# Mutating a nanobody against a Helicobacter acylphosphatase

The target is an acylphosphatase from an unclassified Helicobacter.

Target sequence: MTKTIKITITGKVQGVGYRKFSKANADTLGITGTSKNLADGSVEIYAQGEQAPLDTFLDLLKTGPQRANVNDLKCEAIAGKHFSHFEILE

Starting nanobody (both chains are numbered sequentially, with no antibody scheme): QVQLQESGGGLVQTGGSLRLSCKASGRSISSYIVAWSRQAPGKQREFVASIGDGGRITYYSGSVKGRFTVSRDNAKETVYLQMNDLKPEDSAVYYCAATRRPGAWSRLELYDYWGRGTQVTVSS

In silico complex, binder last:
């Protein structure tokens, strides 16, 4: 069953390749959605896919790319959005 | 062998707040992902929230949207669920559960240890 989650990641997560890391892993896992830097320094990700791939994706996002330092990761299940692919938003 | 005991349930009016506690014994909870679930009479068990072993990852169901906060205090071997702006539809028996399995988060079937539950009743 396809689910959509909103993920907010804080820490040293902008300017460290985090969004590129998220897209590469999402594409490998068959996850669609978006990844966006927010003005407060956090990264916002919408991720849509099957539950097991989404859980794997969350574990990868907890680690992040080598240059990142993830402080917190908050997930919320949401409804009603559709994504055809995973894209990085500017 | 970890044993879980919930507490803090009770009767509260609509709009009120409660804080539930999930106290672990037997083994340290610090390496476990902990989830809160709930079950109302005649309904299926529902995922509410979960928190990772380091407390850095939290996951919430859409039904509790910004009203509930999960947290942990590993020194006290306790995980908390702060419930604000309670509604009658939040009335249920609340259970905590724990697992070391990576990727569990909202998948209640992956949780190995379960508490006995605590009743929350929200009146109009």
């Amino acid at each position: 069953m396809t689910k959509t989650i909103k993920i907010t990641i804080t820490g040293k997560v902008q300017g460290v390749g985090y969004r590129k890391f998220s897209k590469a892993n999402a594409d490998t896992l068959g996850i669609t959605g978006t990844s966006k830097n927010l003005a407060d320094g956090s990264v916002e990700i919408y991720a849509q896919g099957e539950q097991a791939p989404l859980d794997t994706f969350l574990d990868l996002l907890k680690t992040g790319p080598q240059r990142a330092n993830v402080n917190d990761l908050k997930c919320e299940a949401i409804a009603g959005k559709h994504f055809s692919h995973f894209e990085i938003l500017e | 062998q970890v044993q879980l005991q919930e507490s803090g349930g009770g009767l509260v009016q609509t709009g009120g707040s409660l804080r539930l506690s999930c106290k672990a014994s037997g083994r340290s909870i610090s390496s476990y992902i902990v989830a809160w679930s709930r079950q109302a009479p005649g309904k299926q068990r529902e995922f509410v929230a979960s928190i990772g072993d380091g407390g850095r990852i939290t996951y919430y169901s859409g039904s509790v949207k910004g009203r509930f906060t999960v947290s942990r205090d590993n020194a006290k071997e306790t995980v908390y669920l702060q419930m604000n702006d309670l509604k009658p539809e939040d009335s249920a028996v609340y259970y905590c559960a724990a697992t070391r399995r990576p990727g569990a988060w909202s998948r209640l079937e992956l949780y190995d240890y379960w508490g006995r539950g605590t009743q929350v009743t929200v009146s109009s």

All structures and binding effects described here are computed predictions, not experimental findings.

## 1. Gly55Glu and Gly103Pro

This variant's predicted grip on the target is about as tight as that of the starting design, which stays the reference. In CDR2, Glu55 only grazes the target's Asp72, as the glycine did. In CDR3, Gly103 makes a backbone hydrogen bond to Asp59 on a target helix. Proline has no amide hydrogen to donate, and it rests against the target's Asp55 instead. That packing may offset the lost bond, though the paired mutations could mask each other.

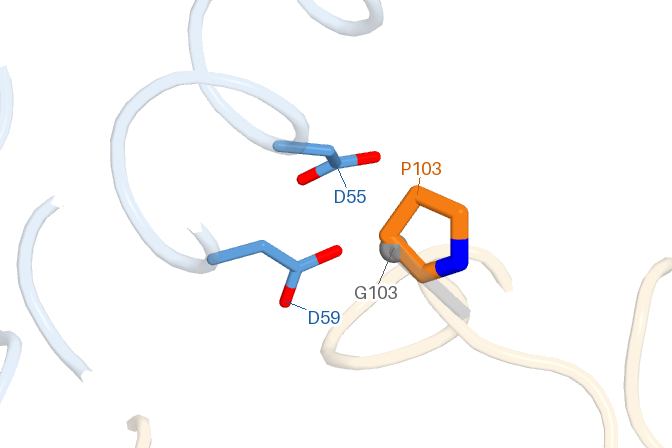
Gly103Pro beside the target's Asp55 and Asp59, with the old side chain in gray, the new one in orange and target residues in blue. The close-ups each come from a single predicted structure, whose polar contacts are dashed; a bond that most other predictions lack is treated as absent in the text.

## 2. Gly103Glu

Gly103Glu is expected to weaken binding severely. The complex can no longer be modelled reliably, so there are no new contacts to inspect. The glycine's backbone bond to the target's Asp59 suggests a reason, however: a glutamate here brings a carboxylate close to both that residue and the target's Asp55. Since the uncharged proline was tolerated, repulsion seems likelier than a strict need for glycine.

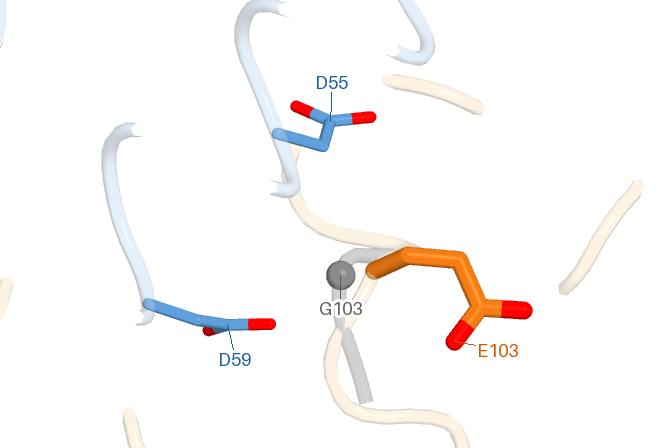
Gly103Glu laid onto the reference pose, with the target's Asp55 and Asp59.

## 3. Asp53Tyr and Tyr59Phe

Consider Asp53Tyr with Tyr59Phe, a pair that greatly worsens predicted binding. Both lie in CDR2. In the reference, Asp53 just brushes the target's Lys62, while Tyr59 lies against a hydrophobic patch formed by the target's Ile5, Leu58 and Cys75. The variant settles into no convincing pose. Phenylalanine keeps the ring and drops only the hydroxyl, but we cannot blame that loss when position 53 also trades its charge for bulk.

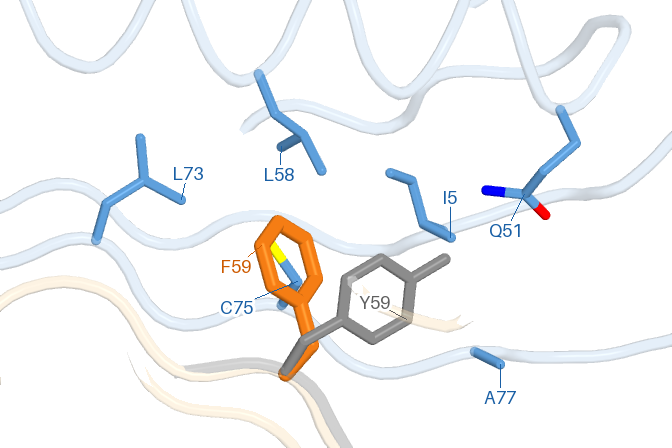
Tyr59Phe laid onto the reference pose, among target residues including Ile5, Leu58 and Cys75.

## 4. Thr58Ser and Gly103Asp

With Thr58Ser and Gly103Asp, the modelled grip is much looser than before, and the binding mode becomes uncertain. The nanobody's Thr58 pairs backbone to backbone with Leu73 and Cys75 on a target strand. Serine could make the same bonds, although it favors strand geometry less. Asp103 again puts an acid where the glycine bonds to the target's Asp59. Given the glutamate result, that could be enough, leaving the serine's effect unknown.

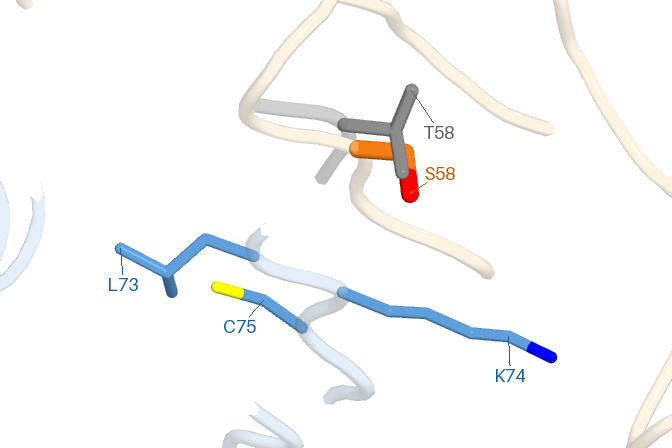
Thr58Ser beside the target's Leu73, Lys74 and Cys75.

## 5. Asp53Ser and Tyr59Asp

Asp53Ser and Tyr59Asp together are expected to weaken binding drastically. No dependable pose emerges. Serine removes the charge from a residue that only skims the target's Lys62. The harsher change looks to be at nanobody position 59, where a short carboxylate replaces the ring covering the target's Ile5, Leu58 and Cys75. Burying a charge there should be costly, though this variant does not separate the two effects.

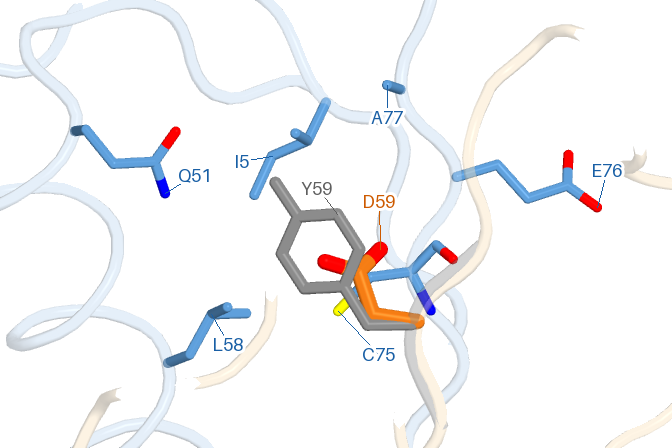
Tyr59Asp laid onto the reference pose, near target residues including Ile5, Leu58 and Cys75.

## 6. Arg56Ile and Ser106Asn

Take Arg56Ile with Ser106Asn, which makes predicted binding far worse. In the reference, CDR2's Arg56 hydrogen-bonds to the backbone of the target's Val70, leans on Asn71 and pairs its own backbone with Leu73. CDR3's Ser106 hydrogen-bonds to the target's Gln51. Isoleucine has no polar side chain to offer, and asparagine moves the bonding groups further out than a serine hydroxyl. Either might explain why the nanobody finds no clear placement.

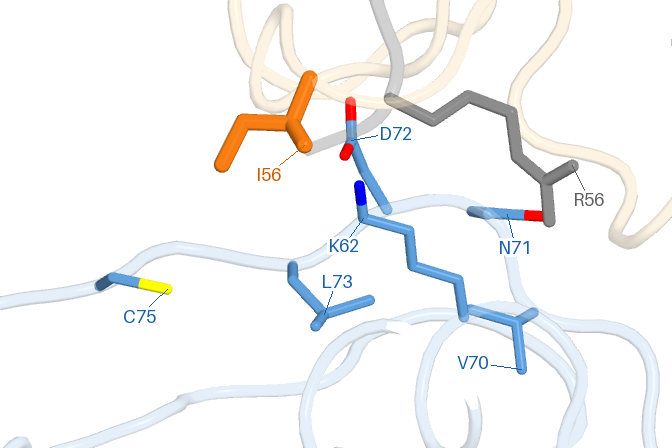
Arg56Ile with nearby target residues, including Val70, Asn71, Asp72 and Leu73.

## 7. Tyr59Met

The Tyr59Met variant's computed hold on the target is far looser than the reference's. Here the tyrosine is changed alone, and that suffices to leave the pose unresolved. Methionine is hydrophobic and ought to suit the target's Ile5, Leu58 and Cys75 chemically. I infer that shape matters too, since a flexible chain cannot reproduce the broad, rigid face of a ring.

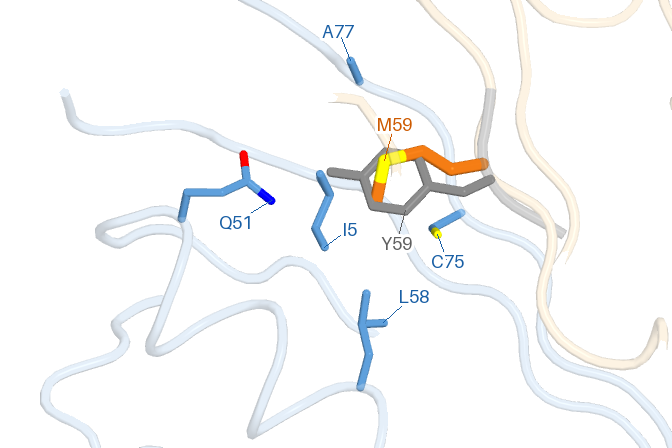
Tyr59Met among the target's Ile5, Gln51, Leu58, Cys75 and Ala77.

## 8. Asp53Trp

Asp53Trp is expected to weaken binding, though less severely than Tyr59Met. The variant has no trustworthy pose, and the aspartate's glancing contact with the target's Lys62 explains little by itself. Losing a negative charge near that lysine may matter, as may crowding the loop with an indole. The tyrosine and serine tried here also removed the charge, but each came with another mutation.

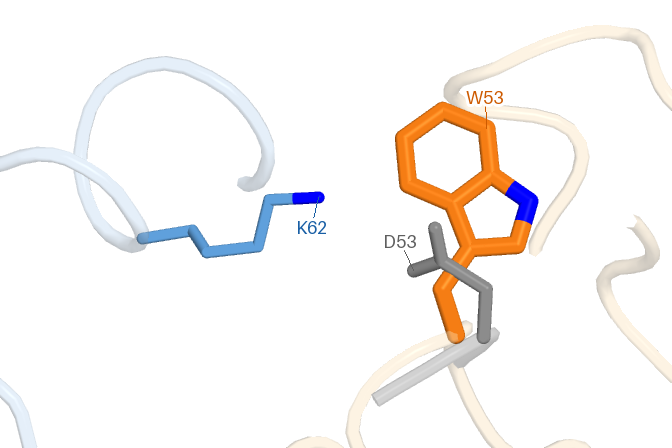
Asp53Trp laid onto the reference pose, beside the target's Lys62.

## 9. Tyr59Leu and Arg107Tyr

Now consider Tyr59Leu with Arg107Tyr, which sharply worsens modelled binding. Leucine offers a smaller surface than tyrosine to the target's Ile5, Leu58 and Cys75. In CDR3, Arg107 lies along the target's Gln51 and Ala52 and forms a salt bridge with its Asp55, which a neutral tyrosine cannot replace. Two anchors are disturbed at once, and without a credible complex we cannot apportion the damage.

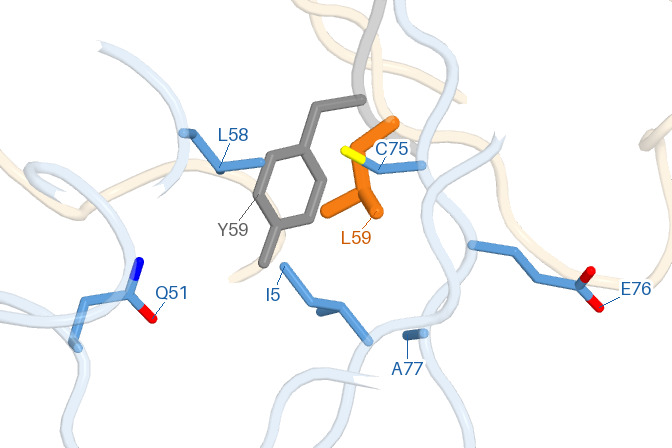
Tyr59Leu with surrounding target residues, including Ile5, Leu58 and Cys75.

## 10. Tyr59Ile

Tyr59Ile leaves the predicted grip much looser than before. Once more, a single change to the residue covering the target's Ile5, Leu58 and Cys75 leaves the docking in doubt. Isoleucine is hydrophobic and a good strand former, but it carries its bulk close to the backbone. As with methionine, hydrophobicity apparently cannot stand in for tyrosine's shape and reach.

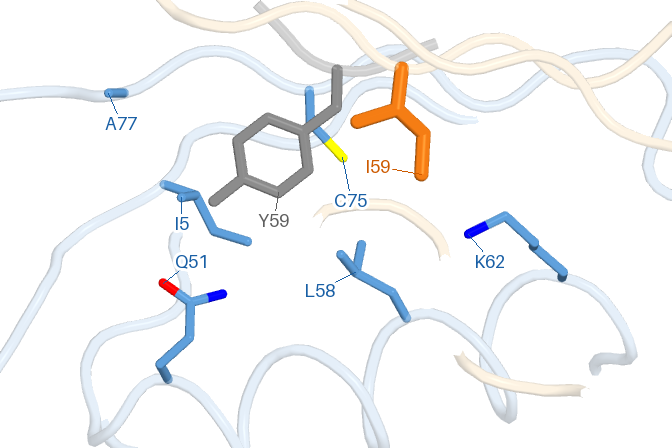
Tyr59Ile facing target residues including Ile5, Leu58 and Cys75.

## 11. Thr58Arg and Ser106Gln

Thr58Arg plus Ser106Gln is expected to weaken binding greatly. Neither new residue can be placed with assurance. Arginine could in principle keep Thr58's backbone bonds to the target's Leu73 and Cys75, but it brings a long cation near the target's Lys74. Glutamine may be too long to reproduce Ser106's bond to the target's Gln51. Both explanations are plausible, and neither is tested alone.

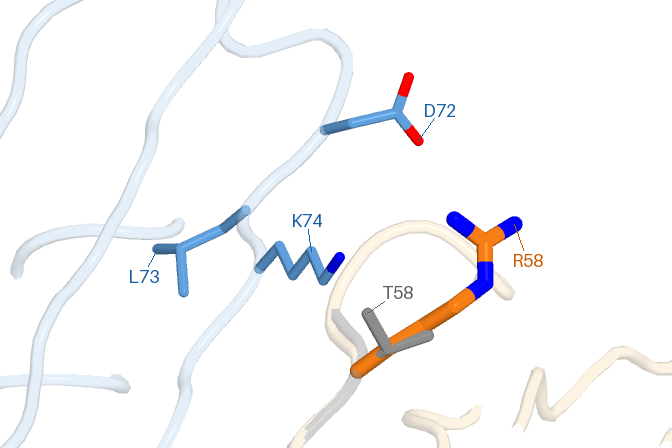
Thr58Arg laid onto the reference pose, beside the target's Asp72, Leu73 and Lys74.

## 12. Gly55Lys and Ile57Val

Consider Gly55Lys with Ile57Val, a CDR2 pair that improves predicted binding. Both mutations carry forward into a new reference. Lys55 makes no persistent contact, whereas the glycine grazed the target's Asp72. Val57 sits against the target's Lys62 and Leu73, just as isoleucine did. The contacts therefore don't explain the gain. A slightly smaller residue at 57 might seat the loop better, but either mutation could be responsible.

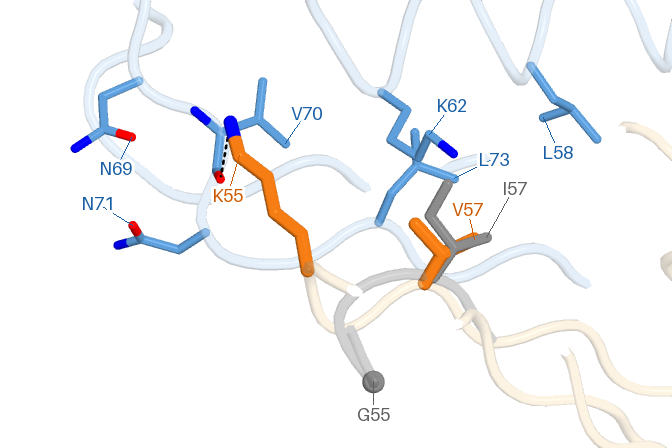
Ile57Val and Gly55Lys with target residues including Lys62, Asn69 and Leu73.

## 13. Gly52Ser and Val57Ala

With Gly52Ser and Val57Ala, the modelled grip is much tighter than before. This variant becomes the reference. In CDR2, Ser52 now brushes the target's Lys62, where glycine had no lasting contact, and Ala57 keeps the packing on Lys62 and Leu73 with only a methyl group.

The more telling change is in CDR3. Trp105 gains packing on the target's Leu73 and recovers the hydrogen bond to its Asp59 seen in the starting design. Shrinking residue 57 may let the indole settle closer, although the credit belongs to the pair.

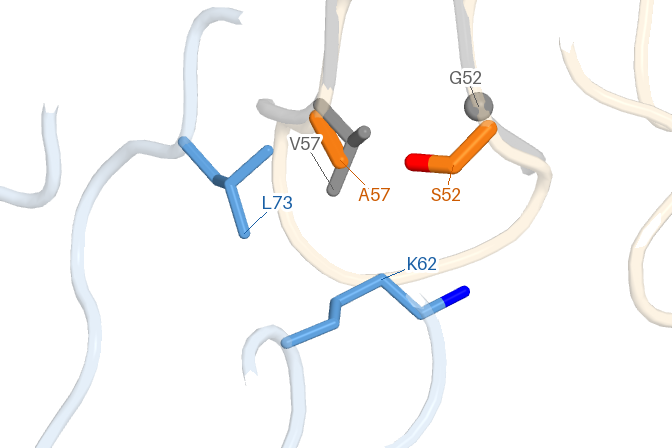
Val57Ala and Gly52Ser beside the target's Lys62 and Leu73.

## 14. Ser106Trp and Arg107Tyr

Ser106Trp and Arg107Tyr are expected to weaken binding heavily. In the reference, Ser106 hydrogen-bonds to the target's Gln51, and Arg107 packs on that glutamine while forming a salt bridge with the target's Asp55. Two aromatics remove the charge pairing and add considerable bulk, and no well-defined complex results. This end of the helix seems to prefer a small polar residue followed by a cation.

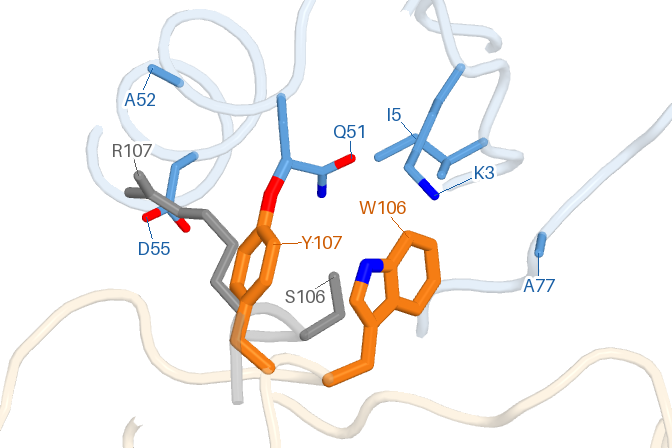
Arg107Tyr and Ser106Trp near target residues including Gln51, Ala52 and Asp55.

## 15. Ser31Thr

Next comes Ser31Thr, which leaves predicted binding essentially alone. The position is in CDR1, and neither serine nor threonine makes a sustained contact with the target. An extra methyl group away from the interface presumably has little to act on. The reference keeps its serine.

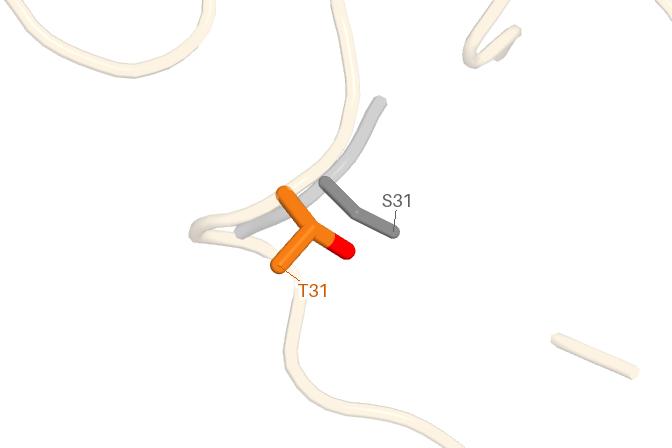
Ser31Thr, with no target residue close enough to be drawn.

## 16. Ile33Lys

The Ile33Lys variant's computed grip is tighter than before, so it becomes the reference. Neither residue at this CDR1 position stays in contact with the target, yet the nanobody's Asp53 gains a backbone hydrogen bond to the target's Lys62. Because the mutation comes alone, we can credit it, but its action looks indirect. The lysine may adjust how the neighboring CDR2 loop presents itself.

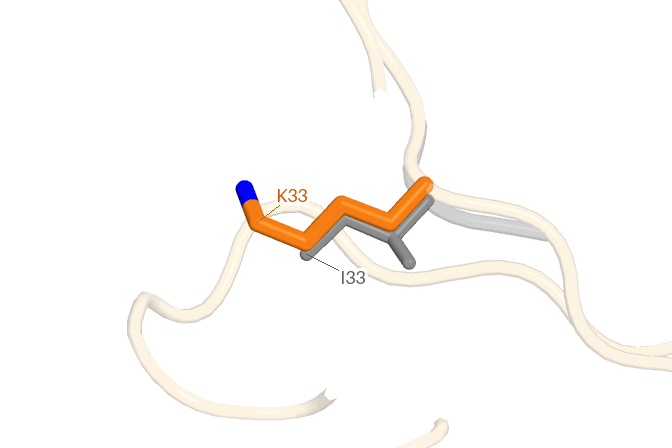
Ile33Lys, with no target residue near enough to appear.

## 17. Thr58Val and Trp105Asp

Thr58Val with Trp105Asp is expected to weaken binding profoundly. The reference's Trp105 packs against the target's Asp55, Leu58, Lys62 and Leu73, and hydrogen-bonds to Asp59 and the backbone of Asp55. Aspartate gives up that broad surface and puts an acid beside two others. Valine resembles threonine in shape and could retain the backbone bonds to the target's Leu73 and Cys75. The tryptophan is my main suspect, but the pose is indeterminate and the mutations are not separated.

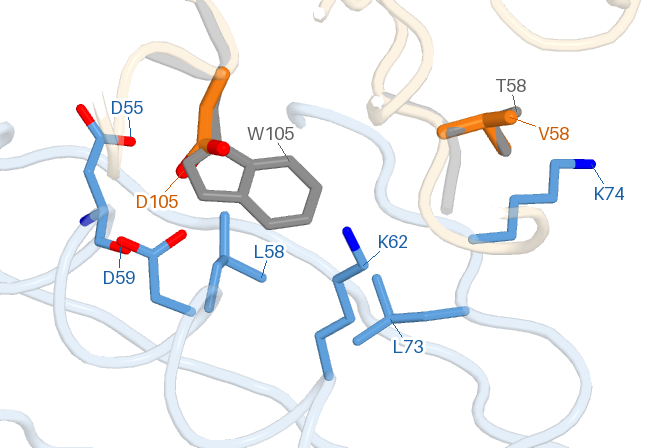
Trp105Asp and Thr58Val laid onto the reference pose, with target residues including Asp55, Leu58, Asp59 and Leu73.

## 18. Tyr59Arg

Consider Tyr59Arg, which makes predicted binding much worse. Arginine keeps the tyrosine's packing partners, the target's Leu58 and Cys75, and even adds a salt bridge to its Asp55. Meanwhile, the nanobody's Asp53 loses its backbone bond to the target's Lys62. As with methionine and isoleucine, touching the patch is probably no substitute for fitting it, and the new salt bridge does not compensate.

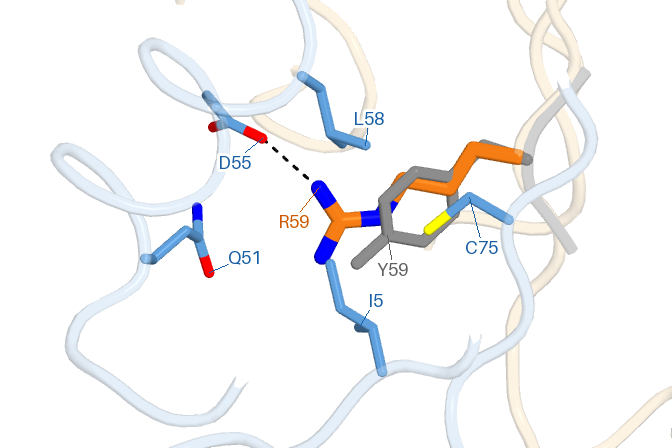
Tyr59Arg among the target's Ile5, Gln51, Asp55, Leu58 and Cys75.

## What the predictions favor

The best design is variant 16, which carries Ile33Lys, Gly52Ser, Gly55Lys and Ile57Ala. Its interface is modelled with confidence, and it is predicted to bind far better than the starting nanobody.

Final sequence: QVQLQESGGGLVQTGGSLRLSCKASGRSISSYKVAWSRQAPGKQREFVASISDGKRATYYSGSVKGRFTVSRDNAKETVYLQMNDLKPEDSAVYYCAATRRPGAWSRLELYDYWGRGTQVTVSS

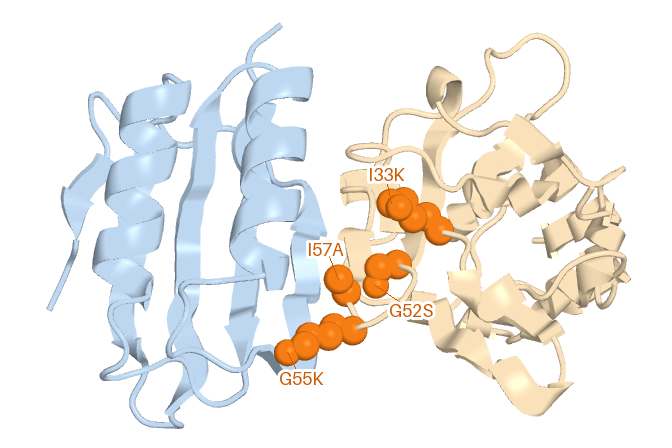
The final complex, with the target in pale blue, the nanobody in pale orange and side chains that differ from the start as orange spheres.

The predictions favor a binder that pairs with a target strand while covering the adjacent helix. Nanobody residues Arg56, Thr58 and Tyr60 make backbone bonds along the target's Leu73, Cys75 and Ala77, and in the final model Arg56 also forms a salt bridge with the target's Asp72. Arg56 and Thr58 are sensible to keep, though they were only changed alongside other residues.

Tyrosine at nanobody position 59, over the target's Leu58 and Cys75, is the best-supported preference, since methionine, isoleucine and arginine each fare far worse alone. Trp105 supplies the other broad packing surface, together with hydrogen bonds to the helix. A small hydroxyl at 106 suits the target's Gln51, and a cation at 107 suits its Asp55, though the evidence for these three CDR3 positions comes from paired mutations.

Around the target's Lys62, the models favor a small residue at 57, serine at 52 and aspartate at 53, which forms a salt bridge with that lysine in the final complex. Lys33 appears to help indirectly. Lys55 hydrogen-bonds to the target's Asn69 in the final model, but its own contribution is unknown.

The predictions argue against acids in CDR3 facing the target's Asp55 and Asp59, especially at position 103, against bulky replacements at 53 or 106, and against trading the interface's aromatic rings for flexible or charged side chains.